# Mutations in a minibinder against a NIPSNAP domain protein

The target was a NIPSNAP domain-containing protein from Alphaproteobacteria. Its site was a largely helical surface, where alanines, serines and leucines lay between acidic residues at the edges.

Target sequence: MPHYQTELYSAKPAWLALSRQGRQQFFTAIGSAMPALSALGVELITFGKVDQSKLHAASQTFFAVWRCPDATALEALVSGIAQSGWHEYFDTINAGGKGTDFAGHLTQLGEAA

Starting binder, 71 residues: NEEEVEKNKERKISFAKIILEAIEKRKGGGDEELIEEVYELIEELRKAEDEEEIQSLFMEIVAALIKLARQ

Here is the predicted structure of the unmutated complex.
């Protein structure tokens, strides 16, 4: 069963102050690193802006959803993002773990202590 | 500037080690010559001070990591 990583994030003052060139350099660094993550089976499913008009919407500006084949890839993704300097520029909340099916999740919820 | 270049270099080194660790966890070992090559490239990256050299070495490291991951 795949693992999934959800990120919710907003730009920090350091990102807002960064020049166009500085932002582009950071994006180039991310792009250079992505093939190694992809070789582990990490897949970026989607990303976008949070729709703030929805009930119980997150206060963060952006979201991303990743799929990982196993816990090892999930850890590499979370640690790799942290070591990229991402958190200097983006305040981020992570929610990740092993996926399950609908019946499995109802069991998880029913057993919550 | 020099401080920013050094910070970006450390990020690349840290990233490479994370990927290598993940590969080793999955395989419990592997192509020892290619693993040693990655470590040697990381040490060359630590010594590099020029941005172009840093990027070139990082791309070599990434290529080696991809090759390791596919084995």

The binder's first helix ran along this surface from target Glu88 to target Asp70, while its third helix met the target between Ser32 and Ala39. All structures and binding outcomes here were computed predictions, not measurements. Each variant was made from the best design so far, called the template, and all mutations were in the binder.

1. Ile19Val shortened a first-helix side chain that lay against target Ala36, Leu37 and Leu40. With this swap, the binder was predicted to bind much like the template, which was retained. Valine reached Ala36 and Leu40 but not Leu37, suggesting that this contact was dispensable on its own.

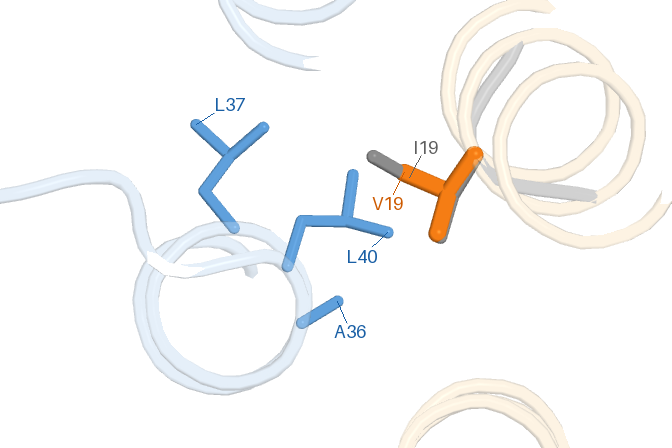
Ile19Val beside target Ala36, Leu37 and Leu40, with the old side chain gray, the new one orange and the target residues blue. Each close-up shows one of several predicted models, with close polar atoms joined by dashes; the description keeps to bonds found in a majority of the models.

2. Arg11Trp+Ile18Val+Ile19Val+Arg26Gln combined that shortening with other first-helix changes. Arg11 had met target Gln83, Ser84 and Gly85 and formed a salt bridge with Glu88, while Ile18 had covered target Ala76, Ser79 and Gln83. Arg26 had paired with target Asp70, touched Leu40 and Thr72, and hydrogen-bonded to the Leu40 backbone. The set greatly weakened predicted binding. Trp11 reached target Ala29 and Ala33 but lost the salt bridge, both valines covered less surface, and Gln26 hydrogen-bonded to target Asp70 and Leu40. Losses of charge pairing and packing may have added up.

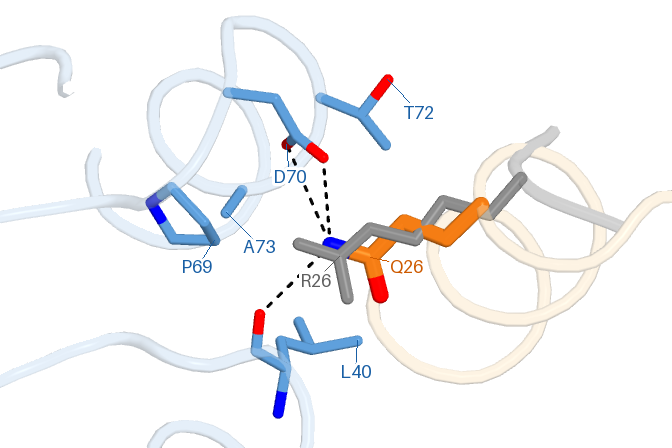
Arg26Gln with target Leu40, Asp70 and Thr72.

3. Ala22Ser added a hydroxyl to a small first-helix residue resting on target Leu40. Modelled binding came out far weaker than for the template. Serine still touched Leu40, but the binder shifted, and its Lys7 lost a salt bridge with target Glu88. A polar group was probably hard to accommodate against the leucine.

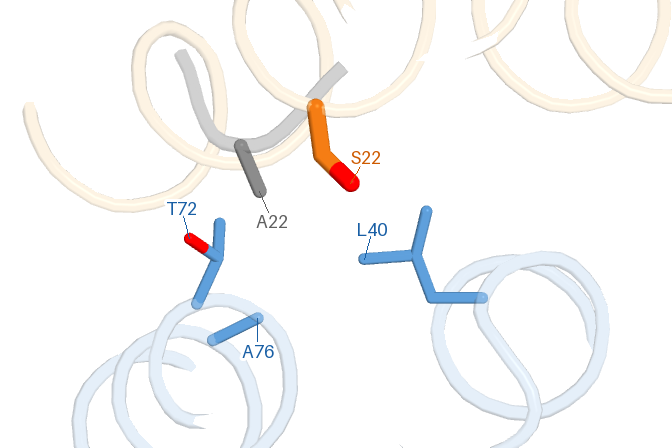
Ala22Ser with target Leu40, Thr72 and Ala76.

4. Phe15His+Ile18His+Arg26Phe+Phe58Ile altered both contacting helices. Phe15 had sat among target Ala33, Ala36, Leu37 and Gly80, and Phe58, in the third helix, against target Ser32 and Ala33. The variant ended up a far weaker binder in the prediction and could not be placed reliably on the target. Polar histidines in nonpolar surroundings and the loss of the polar bonds of Arg26 were plausible but inseparable causes.

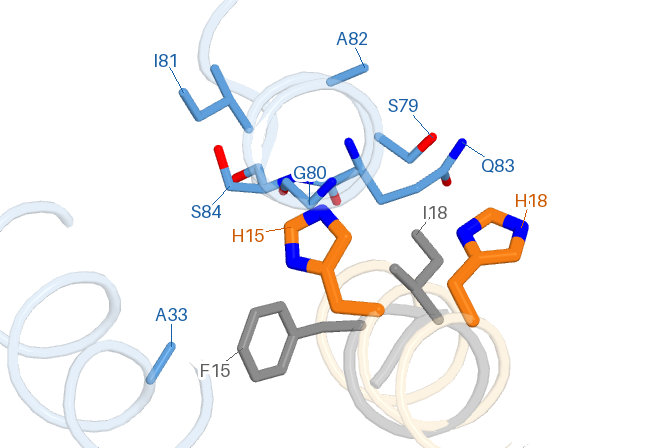
Phe15His+Ile18His, overlaid on the template's pose, near target Ala33, Gly80 and Gln83.

5. Arg11Trp+Ile18Val+Ile19Val+Arg26Pro repeated variant 2, except that proline replaced the arginine paired with target Asp70. These mutations sharply weakened computed binding. Trp11 again lay on target Ala29, Ala33, Gln83 and Ser84, Val19 kept only target Leu40, and Pro26 merely grazed target Thr72. Proline offered no hydrogen-bond donor and may have strained the helix, although variant 2 had fared badly without it.

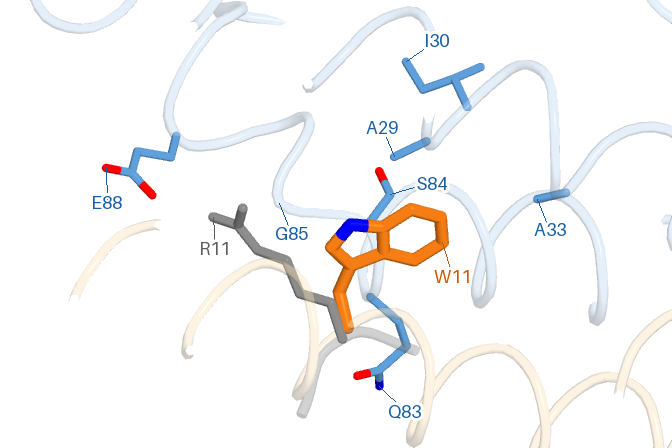
Arg11Trp with target Ala29, Ala33, Gln83, Ser84 and Glu88.

6. Lys25Leu removed a charge late in the first helix, where lysine had leaned on target Thr72. Predicted binding was about equal to the template's, and the mutation was not kept. Leucine scarcely reached Thr72, so that contact probably contributed little.

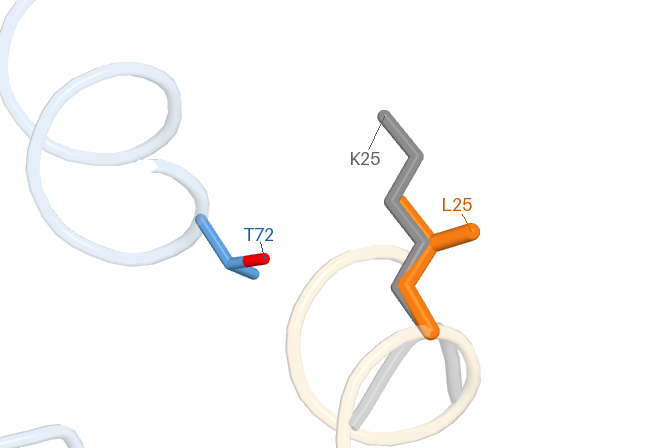
Lys25Leu beside target Thr72.

7. Ile18Val+Arg26Gln+Asp31Lys+Ile66Val joined two earlier mutations to changes at Asp31, a loop residue with no steady target contact, and Ile66, which lay in the third helix against target Pro35 and Ala39. The resulting binder was expected to bind like the template and did not replace it. Val18 lost target Gln83, Val66 kept both partners, and Gln26 hydrogen-bonded to target Asp70 and the Leu40 backbone. A neutral donor could apparently stand in for arginine.

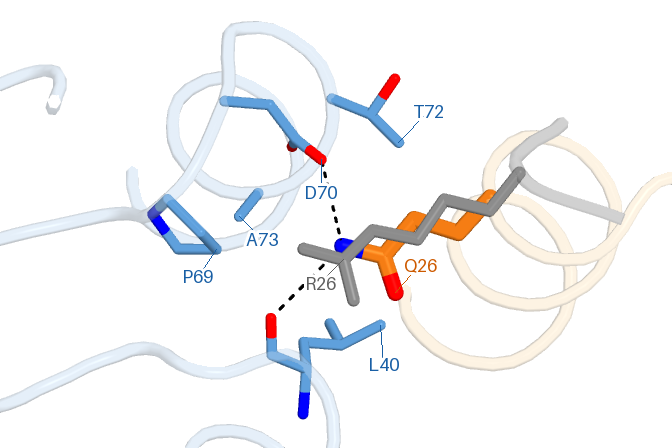
Arg26Gln among target Leu40, Pro69, Asp70 and Thr72.

8. Phe15Gln+Ile18Leu+Lys25Leu+Arg26Lys changed first-helix residues that had met the target's nonpolar middle and its Thr72 and Asp70 edge. Together they greatly weakened modelled binding, leaving no dependable structure of the complex. A polar amide facing target Ala33 and Leu37 was a likely liability, but was not tested alone.

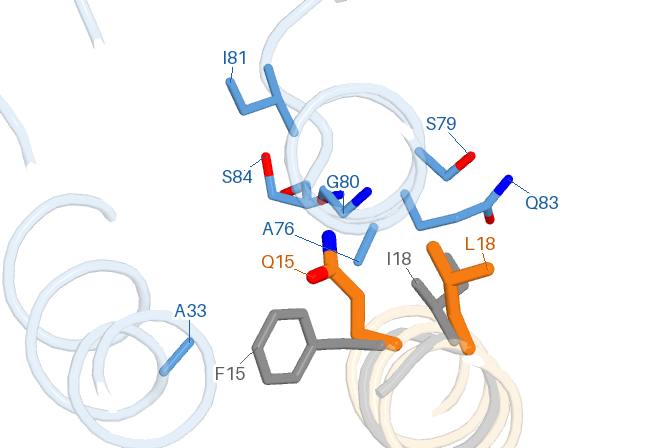
Phe15Gln+Ile18Leu, overlaid on the template's pose, near target Ala33, Ala76 and Gly80.

9. Arg11Trp+Arg26Gln+Gly30Val+Ile66Val replaced both salt-bridging arginines, a loop glycine without steady target contact, and the isoleucine on target Pro35 and Ala39. Computed binding came out about level, so the template stood. Trp11 reached target Ala29 and Ala33, Gln26 hydrogen-bonded as before, and Val66 kept only target Pro35, while binder Val62 settled against target Pro35 and Ala36. Since variant 2 shared both arginine replacements, those alone seemed unlikely to explain its decline; also shortening positions 18 and 19 may have been too much.

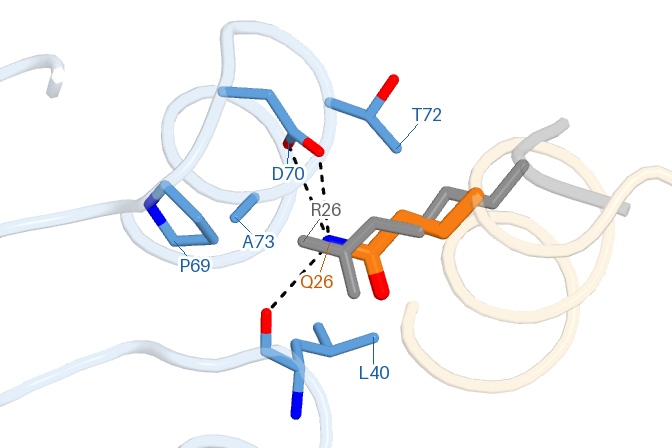
Arg26Gln facing target Leu40, Asp70 and Thr72.

10. Phe15Met put a flexible chain in place of the ring lying among target Ala33, Ala36, Leu37 and Gly80. The variant was predicted to bind about as well as the template and was not adopted. Methionine moved to target Ser84, binder Arg11 gained a hydrogen bond to target Tyr89, and binder Ile19 lost target Leu40. The gains may have offset the losses.

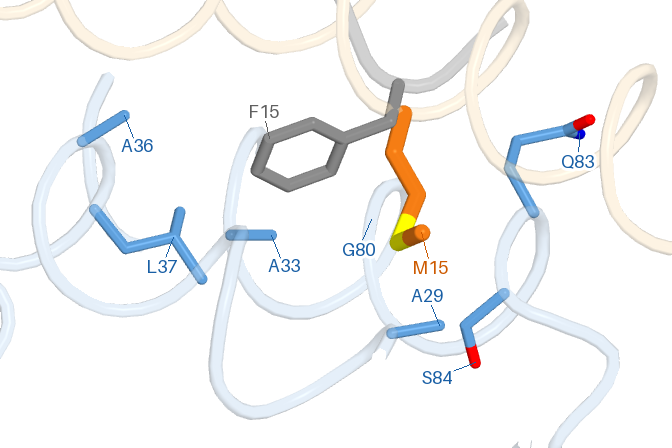
Phe15Met with target Ala33, Ala36, Leu37, Gly80 and Ser84.

11. Arg11Trp+Ile19Leu+Arg26Glu+Ala69Leu changed both arginines, the isoleucine on target Ala36, Leu37 and Leu40, and a third-helix alanine against target Ala39. The combination severely weakened predicted binding, and the binder's placement became uncertain. Glu26 may have repelled target Asp70, and the leucines may have fitted poorly.

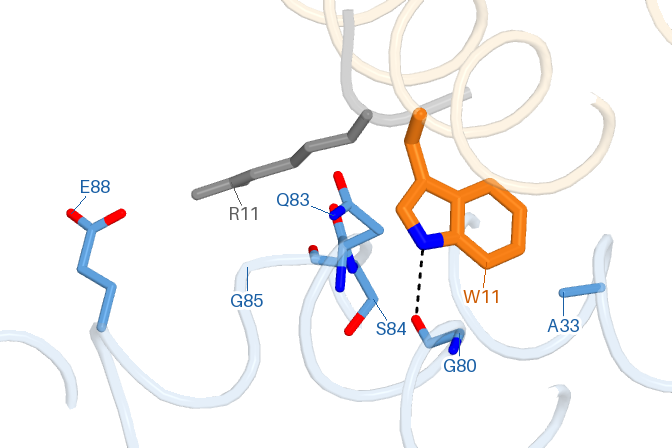
Arg11Trp near target Ala33, Gln83, Ser84 and Glu88.

12. Arg11Glu+Ala22Arg+Lys25Arg+Phe58Tyr altered residues whose target partners had included Glu88, Leu40, Thr72 and Ser32, respectively. Modelled binding came out far below the template's, with no trustworthy arrangement to inspect. Repulsion between Glu11 and target Glu88, and crowding of target Leu40 by Arg22, were both reasonable suspects.

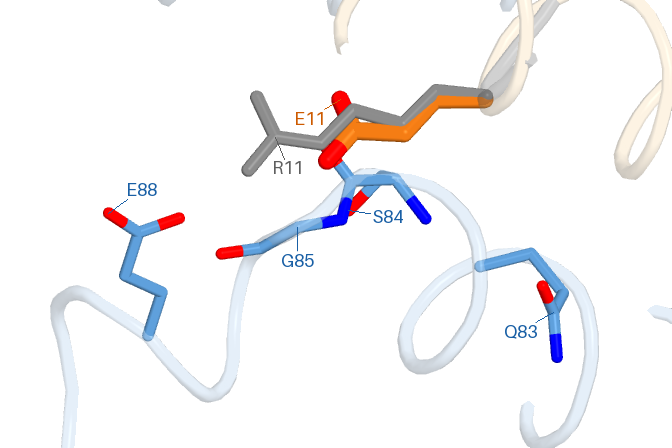
Arg11Glu, overlaid on the template's pose, near target Gln83, Ser84, Gly85 and Glu88.

13. Ser14Gly removed a first-helix side chain that had rested on target Gln83. The swap gave a stronger predicted binder, which became the template. Glycine only brushed Gln83, while binder Ile18 gained contact with target Gly80. Glycine usually costs helix stability, but here it may have let the helix sit closer to the target.

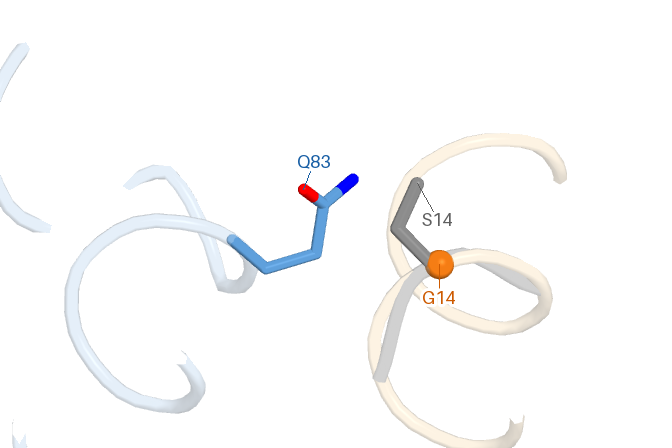
Ser14Gly beside target Gln83.

14. Lys7Ala+Gly14Thr+Met59Phe+Val62Ser replaced the new glycine, the lysine paired with target Glu88, and two third-helix residues. Met59 had lain on target Ser32, and Val62 had lightly touched target Ser32, Pro35 and Ala36. The set greatly weakened computed binding. Ala7 and Phe59 made no steady contact, and Ser62 only grazed target Ser32. Thr14 pressed on target Gln83, while binder Phe15 and Ile18 both lost target Gly80. Bulk at position 14 may have propped the helix away, though the lost salt bridge could also have mattered.

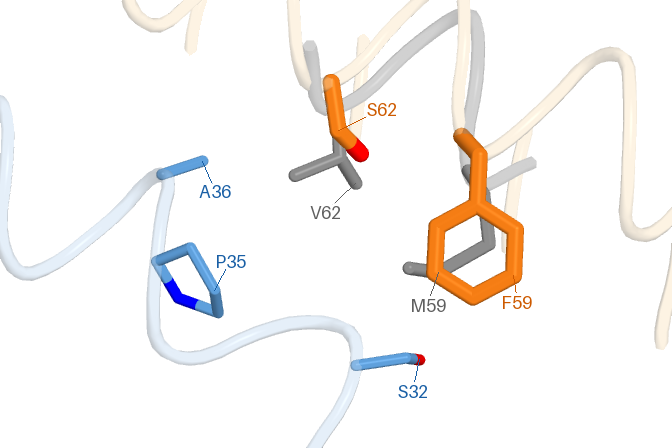
Met59Phe+Val62Ser with target Ser32, Pro35 and Ala36.

15. Ile18Val+Gly30Val+Met59Glu+Ile66Val changed the loop glycine and the methionine on target Ser32, and trimmed two isoleucines. Ile18 had covered target Ala76, Ser79, Gly80 and Gln83, and Ile66 target Pro35 and Ala39. Predicted binding came out stronger, and this variant became the template. Val18 kept target Ala76 and Ser79, Val66 kept both partners, and Glu59 hardly touched target Ser32. Binder Arg11 gained packing and a hydrogen bond with target Tyr89, and binder Gln55 reached target Thr28. Slightly better seating was a possible reason, but no single mutation could be credited.

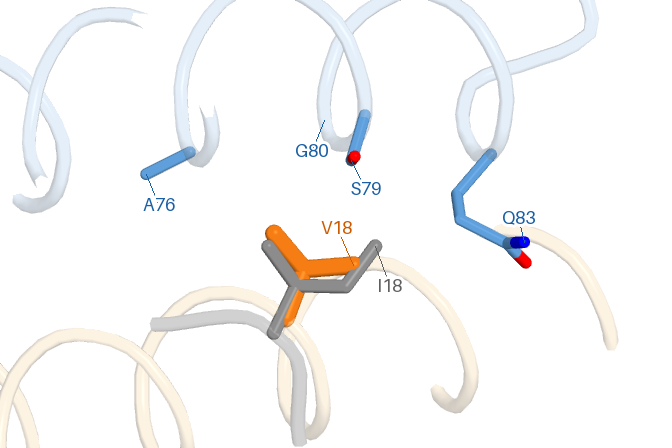
Ile18Val with target Ala76, Ser79, Gly80 and Gln83.

16. Arg11Tyr replaced the arginine that now lay on target Ser84 and Gly85 and bonded to Glu88 and Tyr89. In the prediction, the binder ended up much like the template, which stayed. Tyrosine lay along target Gln83, Ser84, Gly85 and Glu88 and hydrogen-bonded to the last, apparently making up for the lost salt bridge and Tyr89 contact.

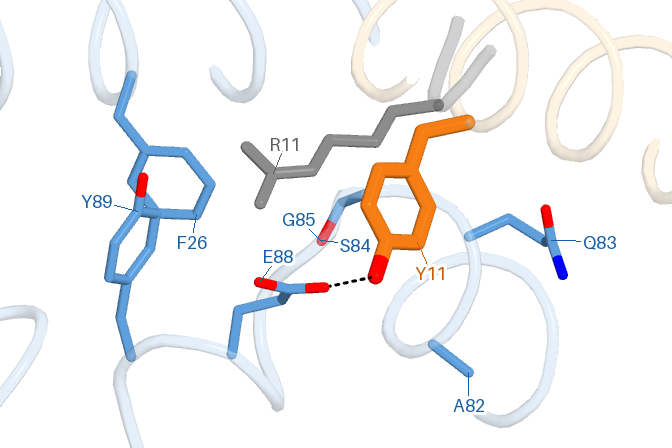
Arg11Tyr with target Gln83, Ser84, Gly85, Glu88 and Tyr89.

17. Arg26Gln+Leu34Ile+Ile35Leu+Glu49Lys changed the partner of target Asp70, along with two second-helix residues and a loop residue that lacked steady target contacts. The mutations had no appreciable effect on predicted binding and were not kept. Gln26 again hydrogen-bonded to target Asp70 and the Leu40 backbone, probably preserving that anchor. Binder Arg11 traded target Tyr89 for Gln83, and binder Val66 lost target Ala39, at no evident net cost.

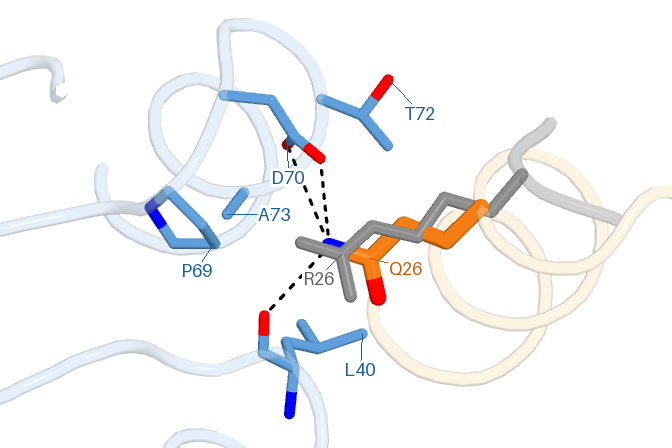
Arg26Gln with target Leu40, Asp70, Thr72 and Ala73.

The best design overall was variant 15, which carried Ser14Gly+Ile18Val+Gly30Val+Met59Glu+Ile66Val relative to the start. It was predicted to bind more strongly than the starting binder, through a confidently modelled interface.

Final sequence: NEEEVEKNKERKIGFAKVILEAIEKRKGGVDEELIEEVYELIEELRKAEDEEEIQSLFEEIVAALVKLARQ

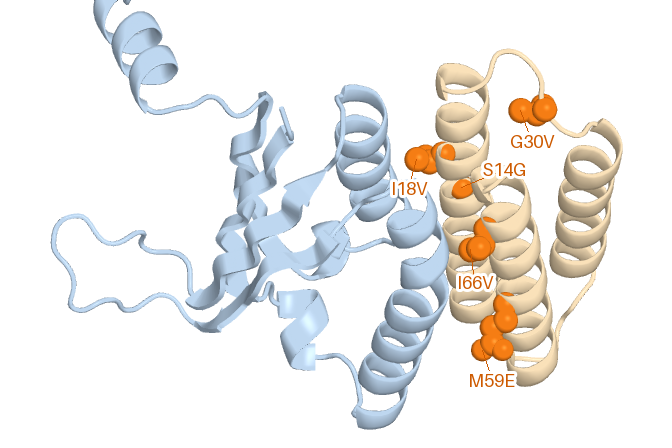
The final complex, with the target pale blue, the binder pale orange and the side chains that differ from the start as orange spheres.

The predictions favored a close-fitting, nonpolar middle on the binder's first helix. Phe15, Val18, Ile19 and Ala22 covered the target surface around Ala36, Leu40, Ala76 and Gly80, and glycine at binder position 14 was the only improvement traced to a single mutation. Methionine at 15 and valine at 19 were each tolerated. On the third helix, Phe58, Val62, Val66 and Ala69 supplied nonpolar contact from target Ser32 to Ala39, and Gln55 hydrogen-bonded to target Ser32, although none of these positions was tested alone.

At the acidic edges, the predictions favored cations or hydrogen-bond donors: binder Lys7 and either arginine or tyrosine at 11 for target Glu88, and arginine or glutamine at binder position 26 for target Asp70 and the Leu40 backbone. The clearest thing to avoid was serine in place of binder Ala22. On the less direct evidence of combined mutations, the predictions also disfavored polar residues at binder position 15, acids at 11 or 26, proline or phenylalanine at 26, and added bulk at 14 or 22.